# A nanobody against a Halomonas DUF1654 protein

A tryptophan in a loop is the landmark of this site on a DUF1654 domain-containing protein from Halomonas. Beside it, helices present a mixture of hydrophobic and polar side chains. All structures and outcomes here are computed predictions, untested by experiment.

Target: MDQHTPTSYEQLGRRVQQQLAAATRRQQYQLTLAPWPDDDPADWERLLEEFETHGNVDITRLETGEVLIRWNPAEAVCR

Starting nanobody: EVQLQASGGGLVQPGGSLRLSCAASGIVFNFYTMSWYRQAPGKQREVVATITSRGTTNYQDSVEGRFTISRDMAKNTVYLQMNSLKPEDTAVYFCNARGEPLPFLDYWGQGTQVTVSS

The two are predicted to dock like this:
Amino acid sequence: MDQHTPTSYEQLGRRVQQQLAAATRRQQYQLTLAPWPDDDPADWERLLEEFETHGNVDITRLETGEVLIRWNPAEAVCR
Amino acid sequence: EVQLQASGGGLVQPGGSLRLSCAASGIVFNFYTMSWYRQAPGKQREVVATITSRGTTNYQDSVEGRFTISRDMAKNTVYLQMNSLKPEDTAVYFCNARGEPLPFLDYWGQGTQVTVSS
Repeated sequence: MDQHTPTSYEQLGRRVQQQLAAATRRQQYQLTLAPWPDDDPADWERLLEEFETHGNVDITRLETGEVLIRWNPAEAVCR
Repeated sequence: EVQLQASGGGLVQPGGSLRLSCAASGIVFNFYTMSWYRQAPGKQREVVATITSRGTTNYQDSVEGRFTISRDMAKNTVYLQMNSLKPEDTAVYFCNARGEPLPFLDYWGQGTQVTVSS
């Protein structure tokens, strides 16, 4: 009853999270993302909107349908 | 792939202090709110302290002024400094990471027991 089957949007988000974590392990703070052929276009647009509202990233949309996401870990202030 | 490992609990007398640590792997702090929760026997798990990706902190009223959440970006670790401990602080404490752009990304660590007793 408490089992949650991930939606297509959640699966997309988890994939992107893994890509972001991998970039950071390579000490890279940018990543070019592309939708896969089987991704729902609505999920893709929703994902991009959520990242655009997060003030710690910059999104550049490319003519190819890809996006460049850039972030700066130094702006995540620790006190 | 995400792992949160909480440690630092123990037995302490009232008025004492403890520092909890949460070592995070697979987490990029820029995209997560980090939190400490606690659960006392027979009670619901409750949020104690949060720190957002930008470093903004919030505290439960009962711990404000006594507890401090912080993080070390180089060690990828979140801390909870607990001062002036009271018996009512006795609980299992859990570290949590929740995605800020993607809040369904919600990860929990193992708990660490804090016991405040004479």

Numbering is sequential along each chain, not by an antibody scheme. The binder's CDR1 loop lies against target Trp71, while CDR3 covers the helices around target Tyr9 and Phe51. Each step modifies the best design so far, called the parent.

## The CDR1 and CDR3 contact surface

Step 1 combines Y32S and F104H. Binder Tyr32 rests on target Gln17, and Phe104 on target Tyr9, Glu10 and Gly13. The design ranks lower. Neither new residue keeps steady contact, suggesting that smaller, more polar side chains cover these helical surfaces poorly, though the two effects cannot be separated.

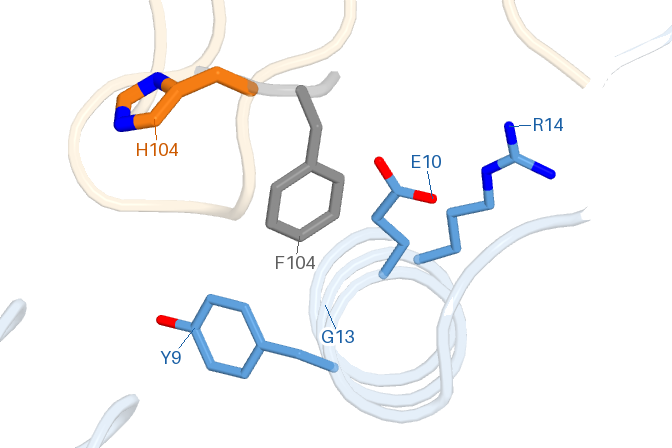
F104H near target Tyr9, Glu10, Gly13 and Arg14, with the old side chain gray, the new one orange and target residues blue. Dashes in these pictures mark polar contacts in a single prediction; the discussion ignores those that don't recur across predictions.

Step 2 pairs Y32F, again at target Gln17, with P101M, where proline touches target Glu50, Phe51 and His54. Predicted affinity is higher, and both replacements enter the parent. Phe32 still meets Gln17, while Met101 exchanges Glu50 for Val57, and binder Asn30 gains a backbone hydrogen bond to target Asn56. Methionine's flexible, nonpolar chain plausibly suits this patch, but neither replacement can take sole credit.

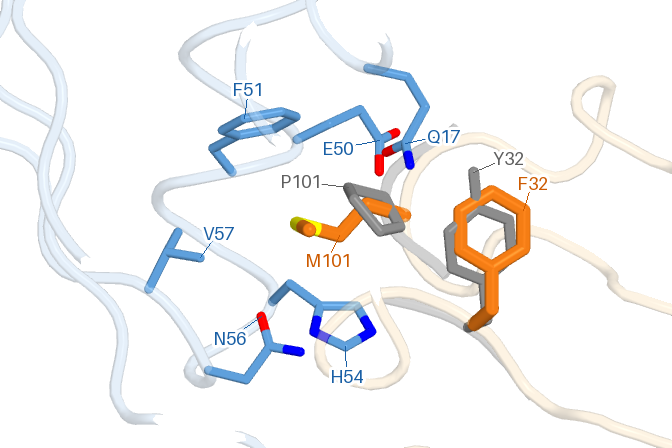
P101M and Y32F with target Gln17, Glu50, Phe51, His54, Asn56 and Val57.

Step 3 tries G26I and F104M. Binder Gly26 only grazes target Gln17 and Ala21, while Phe104 covers target Tyr9, Glu10 and Gly13. This is a poorer predicted binder. Ile26 remains peripheral and Met104 keeps the ring's partners, but binder Leu102 loses target Tyr9. The contacts do not identify which replacement is responsible.

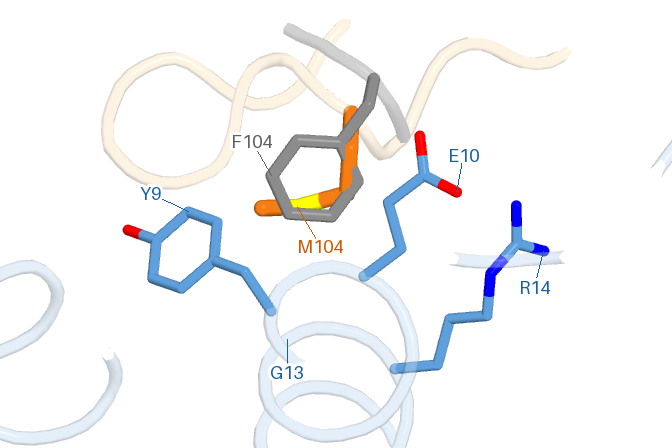
F104M beside target Tyr9, Glu10, Gly13 and Arg14.

Step 4 makes F31Y, where the ring nestles against target Leu20, Val57 and Trp71, and F104A, at the target's Tyr9 patch. It ranks far lower. The model cannot place the binder reliably, so any explanation is tentative: a hydroxyl may be unwelcome in a hydrophobic pocket, and alanine removes most of the other anchor.

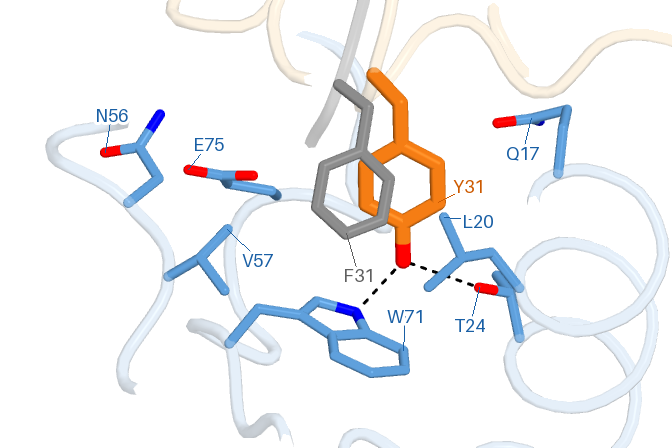
F31Y among target residues including Leu20, Val57 and Trp71.

## CDR3 on the helices

In step 5, L102A shortens a binder leucine lying against target Tyr9, Gly13, Leu47 and Phe51. Predicted affinity is much lower. Ala102 holds no consistent contact. Glycine's missing side chain leaves room on a helix, and leucine probably fills that space while burying the neighboring hydrophobic groups.

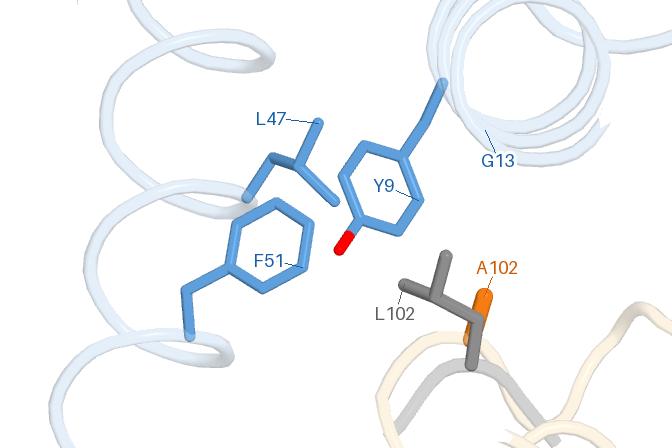
L102A with target Tyr9, Gly13, Leu47 and Phe51.

Step 6, L105S, replaces the binder's contact with target Arg14 and Gln17. The result is expected to be a much weaker binder. Ser105 disengages and the nanobody shifts. Arginine and glutamine have polar tips, but their hydrocarbon stems likely give leucine a surface that serine cannot reach.

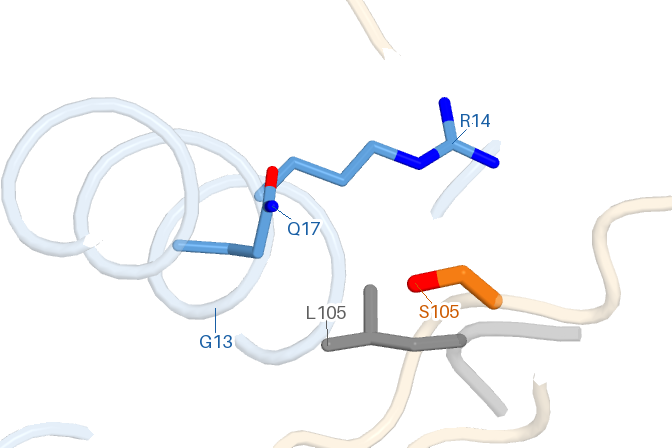
L105S beside target Gly13, Arg14 and Gln17.

Step 7 introduces M101T where methionine spans target Phe51, His54 and Val57. The ranking is essentially unchanged, and the parent keeps methionine. Thr101 touches Glu50 and Phe51, and binder Phe31 also reaches Phe51, perhaps offsetting contacts lost elsewhere. A long side chain therefore seems optional here.

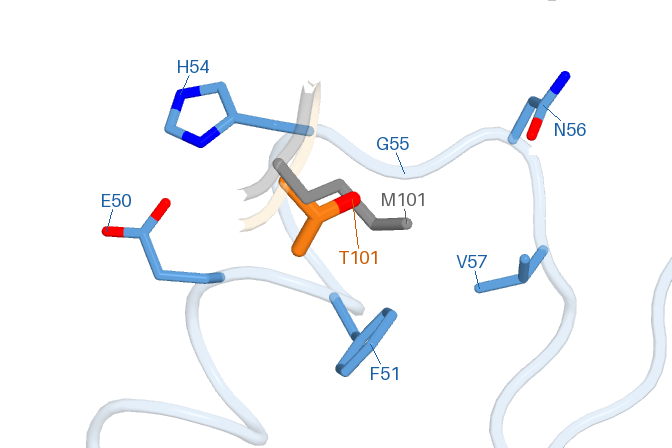
M101T with target residues including Glu50, Phe51, His54 and Val57.

## The edge of CDR1

Step 8 makes I27M at a binder residue that just brushes target Gln17. This replacement is expected to enhance affinity and is carried forward. Met27 only skims Gln17 and Ala21, but its neighbors adjust: binder Val28 moves from target Thr24 to Leu20, Phe31 adds target Asn56, and Asn30 and Phe32 loosen their contacts. The benefit may come indirectly, from how CDR1 settles.

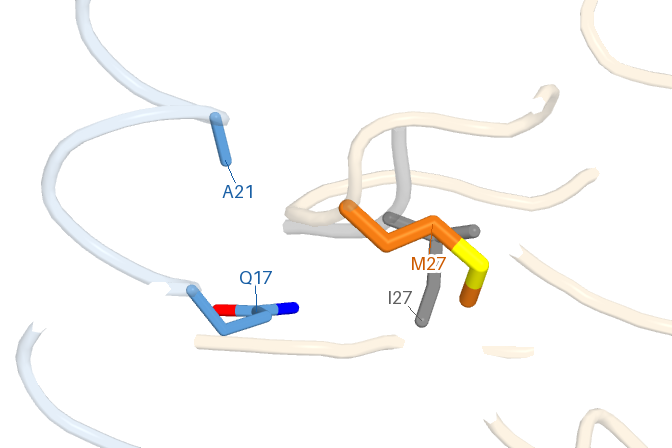
I27M near target Gln17 and Ala21.

## The hydrophobic patches

Step 9 combines L102H and L105F. Binder Leu102 sits on target Gly13, Leu47 and Phe51, and Leu105 on target Arg14 and Gln17. The design ranks far below its parent. In a shifted pose, His102 touches target Tyr9 and hydrogen-bonds to Arg46, while Phe105 meets Glu10 and Arg14. The new polar bond apparently cannot make up for the displaced hydrophobic packing.

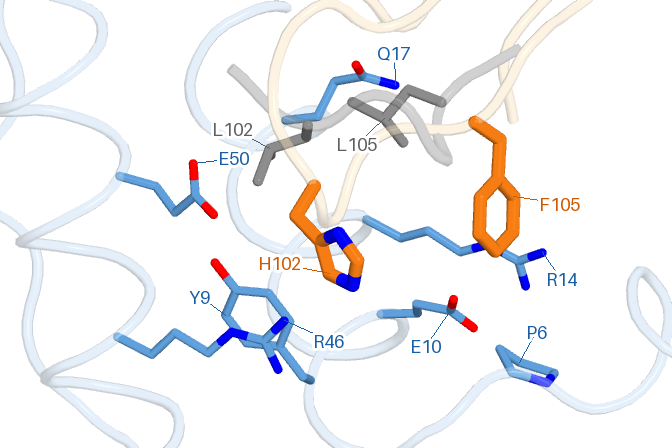
L102H and L105F with target residues including Tyr9, Glu10, Arg14 and Arg46.

Step 10 tests F104M alone. In this parent, Phe104 contacts target Tyr9, Glu10, Gly13 and Arg14, and its backbone hydrogen-bonds to Arg14. Predicted affinity falls sharply. Met104 keeps the other partners but loses Arg14, and the binder moves, giving up its contacts with target Asn56. A flat, rigid ring probably braces the pose better than a flexible chain.

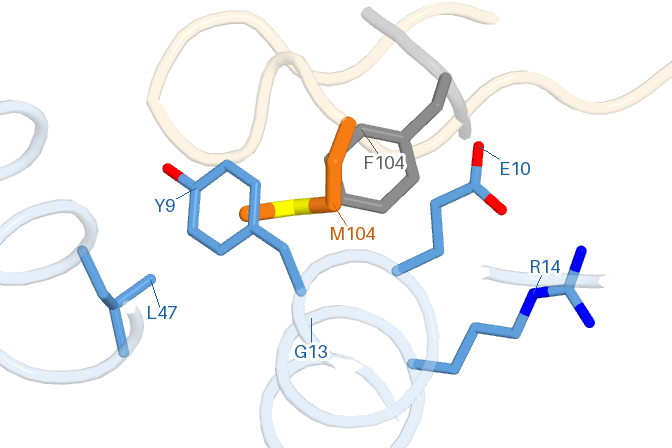
F104M with target Tyr9, Glu10, Gly13, Arg14 and Leu47.

Step 11 joins F31L to F104G. Binder Phe31 lies among target Leu20, Asn56, Val57 and Trp71, and Phe104 along the target helix from Tyr9 to Arg14. Together they are expected to reduce affinity greatly. The pose changes, Leu31 retains only Val57, and Gly104 scarcely reaches Arg14. Both patches are probably left underfilled.

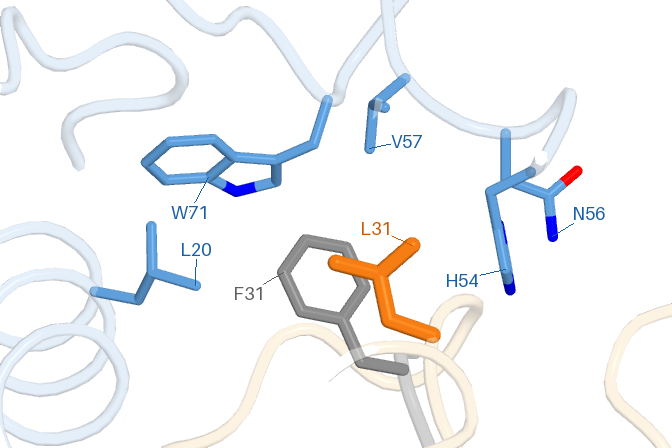
F31L with target Leu20, His54, Asn56, Val57 and Trp71.

## Around target His54 and Asn56

Step 12 makes N30F and E100Q. Binder Asn30 hydrogen-bonds through its backbone to target Asn56, while Glu100 leans on target His54 and hydrogen-bonds to it. This is a far poorer predicted binder. Phe30 reaches target Trp71 and Pro73 as the pose moves, and Gln100 still touches His54, but both hydrogen bonds disappear. Added aromatic contact seems a poor exchange for them.

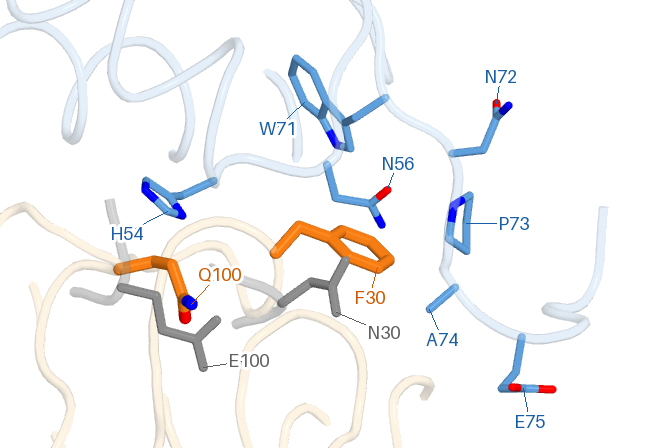
N30F and E100Q with target residues including His54, Asn56, Trp71 and Pro73.

## Side chains of CDR3 and CDR1

Step 13 pairs F104M, on the target helix from Tyr9 to Arg14, with L105Y, where leucine rests on target Arg14 and Gln17. It ranks much lower. No dependable pose emerges. F104M is already costly alone, so tyrosine's contribution is unknown.

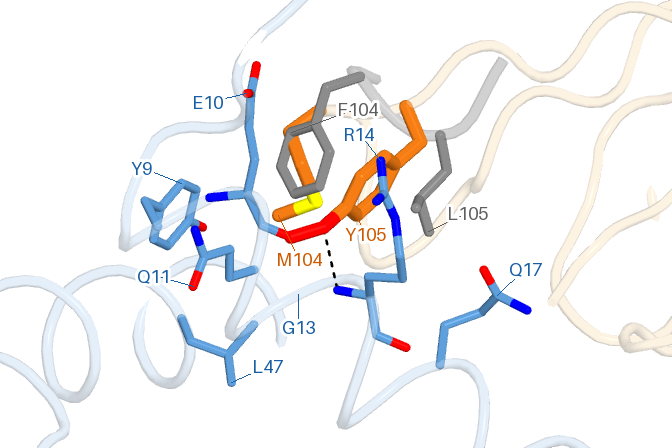
F104M and L105Y with target residues including Tyr9, Gly13, Arg14 and Gln17.

Step 14 combines F31S, in the pocket by target Leu20 and Trp71, with M101I, against target Phe51, His54 and Val57. A much weaker binder is expected. Again the placement is too uncertain to read contacts. Since position 101 tolerates threonine, losing the Phe31 ring is the likelier cause, though it is not isolated.

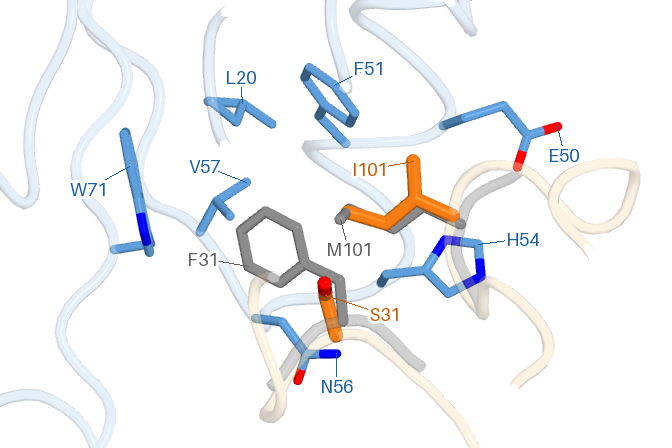
M101I and F31S with target residues including Leu20, Phe51, Val57 and Trp71.

In step 15, F32W enlarges a binder ring that now only grazes target Gln17. Predicted affinity is far lower. Trp32 gains no partner, the pose shifts, and binder Asn30 and Phe31 lose target Asn56. The bulkier ring may disturb CDR1's shape.

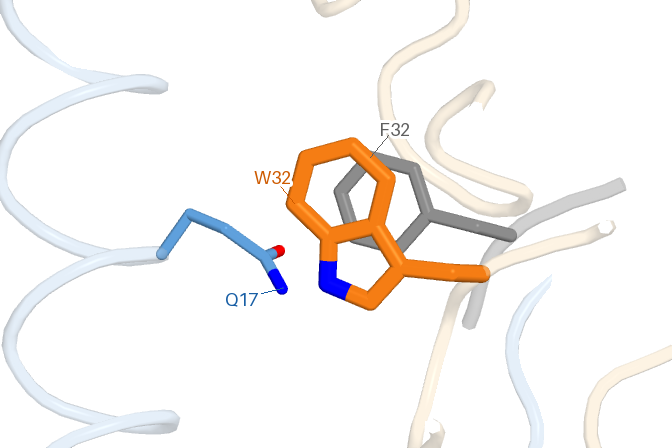
F32W beside target Gln17.

## CDR2 and the polar rim

Step 16 makes S53H and E100T. Binder Ser53 hydrogen-bonds to target Asn56, and Glu100 to target His54. The pair ranks far lower. His53 lies against target His54 and Gly55 and bonds to the His54 backbone, but Thr100 makes no lasting contact and CDR1 lets go of Asn56. The original polar arrangement appears to fit better.

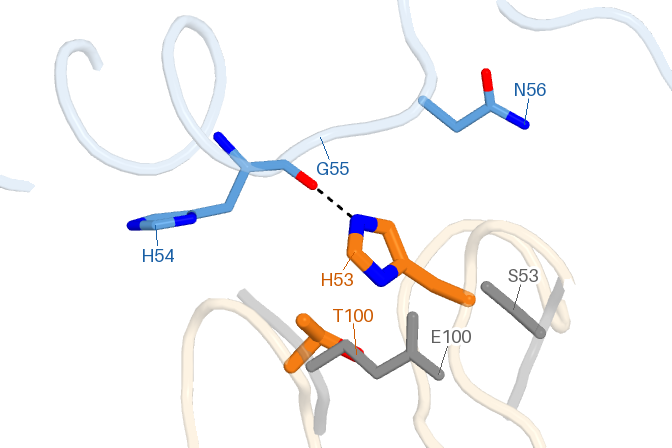
S53H and E100T with target His54, Gly55 and Asn56.

## What this target wants

The best design comes from step 8 and carries I27M, Y32F and P101M. It ranks far above the start, with moderate confidence in its predicted interface.

Best design: EVQLQASGGGLVQPGGSLRLSCAASGMVFNFFTMSWYRQAPGKQREVVATITSRGTTNYQDSVEGRFTISRDMAKNTVYLQMNSLKPEDTAVYFCNARGEMLPFLDYWGQGTQVTVSS

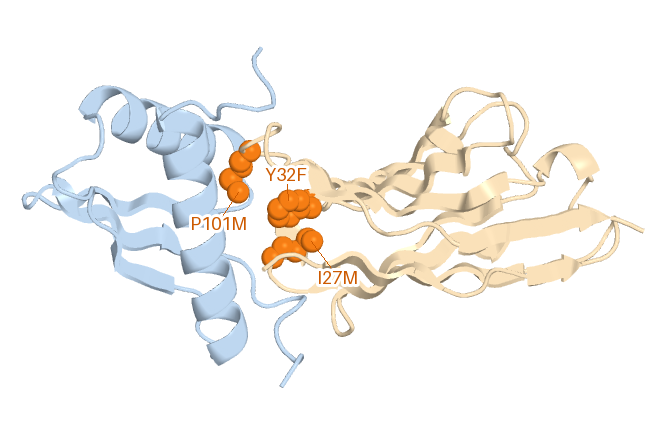
The whole complex, with the target pale blue, the binder pale orange and side chains that differ from the start as orange spheres.

The predictions favor a hydrophobic core on the binder: Leu102 against target Gly13, Leu47 and Phe51, Phe104 along the target's Tyr9 helix, and Leu105 on target Arg14 and Gln17. Single replacements support each of these. Binder Phe31 against target Leu20, Val57 and Trp71 also looks important, although it is only ever changed in pairs.

With the same caveat, they favor keeping the hydrogen bonds from binder Glu100 to target His54, and from binder Ser53 and the Asn30 backbone to target Asn56. Methionine suits binder position 27, and position 101 accepts methionine or threonine. The predictions argue against shrinking the hydrophobic anchors or making them polar, exchanging the Phe104 ring for a flexible chain, and enlarging Phe32 to tryptophan.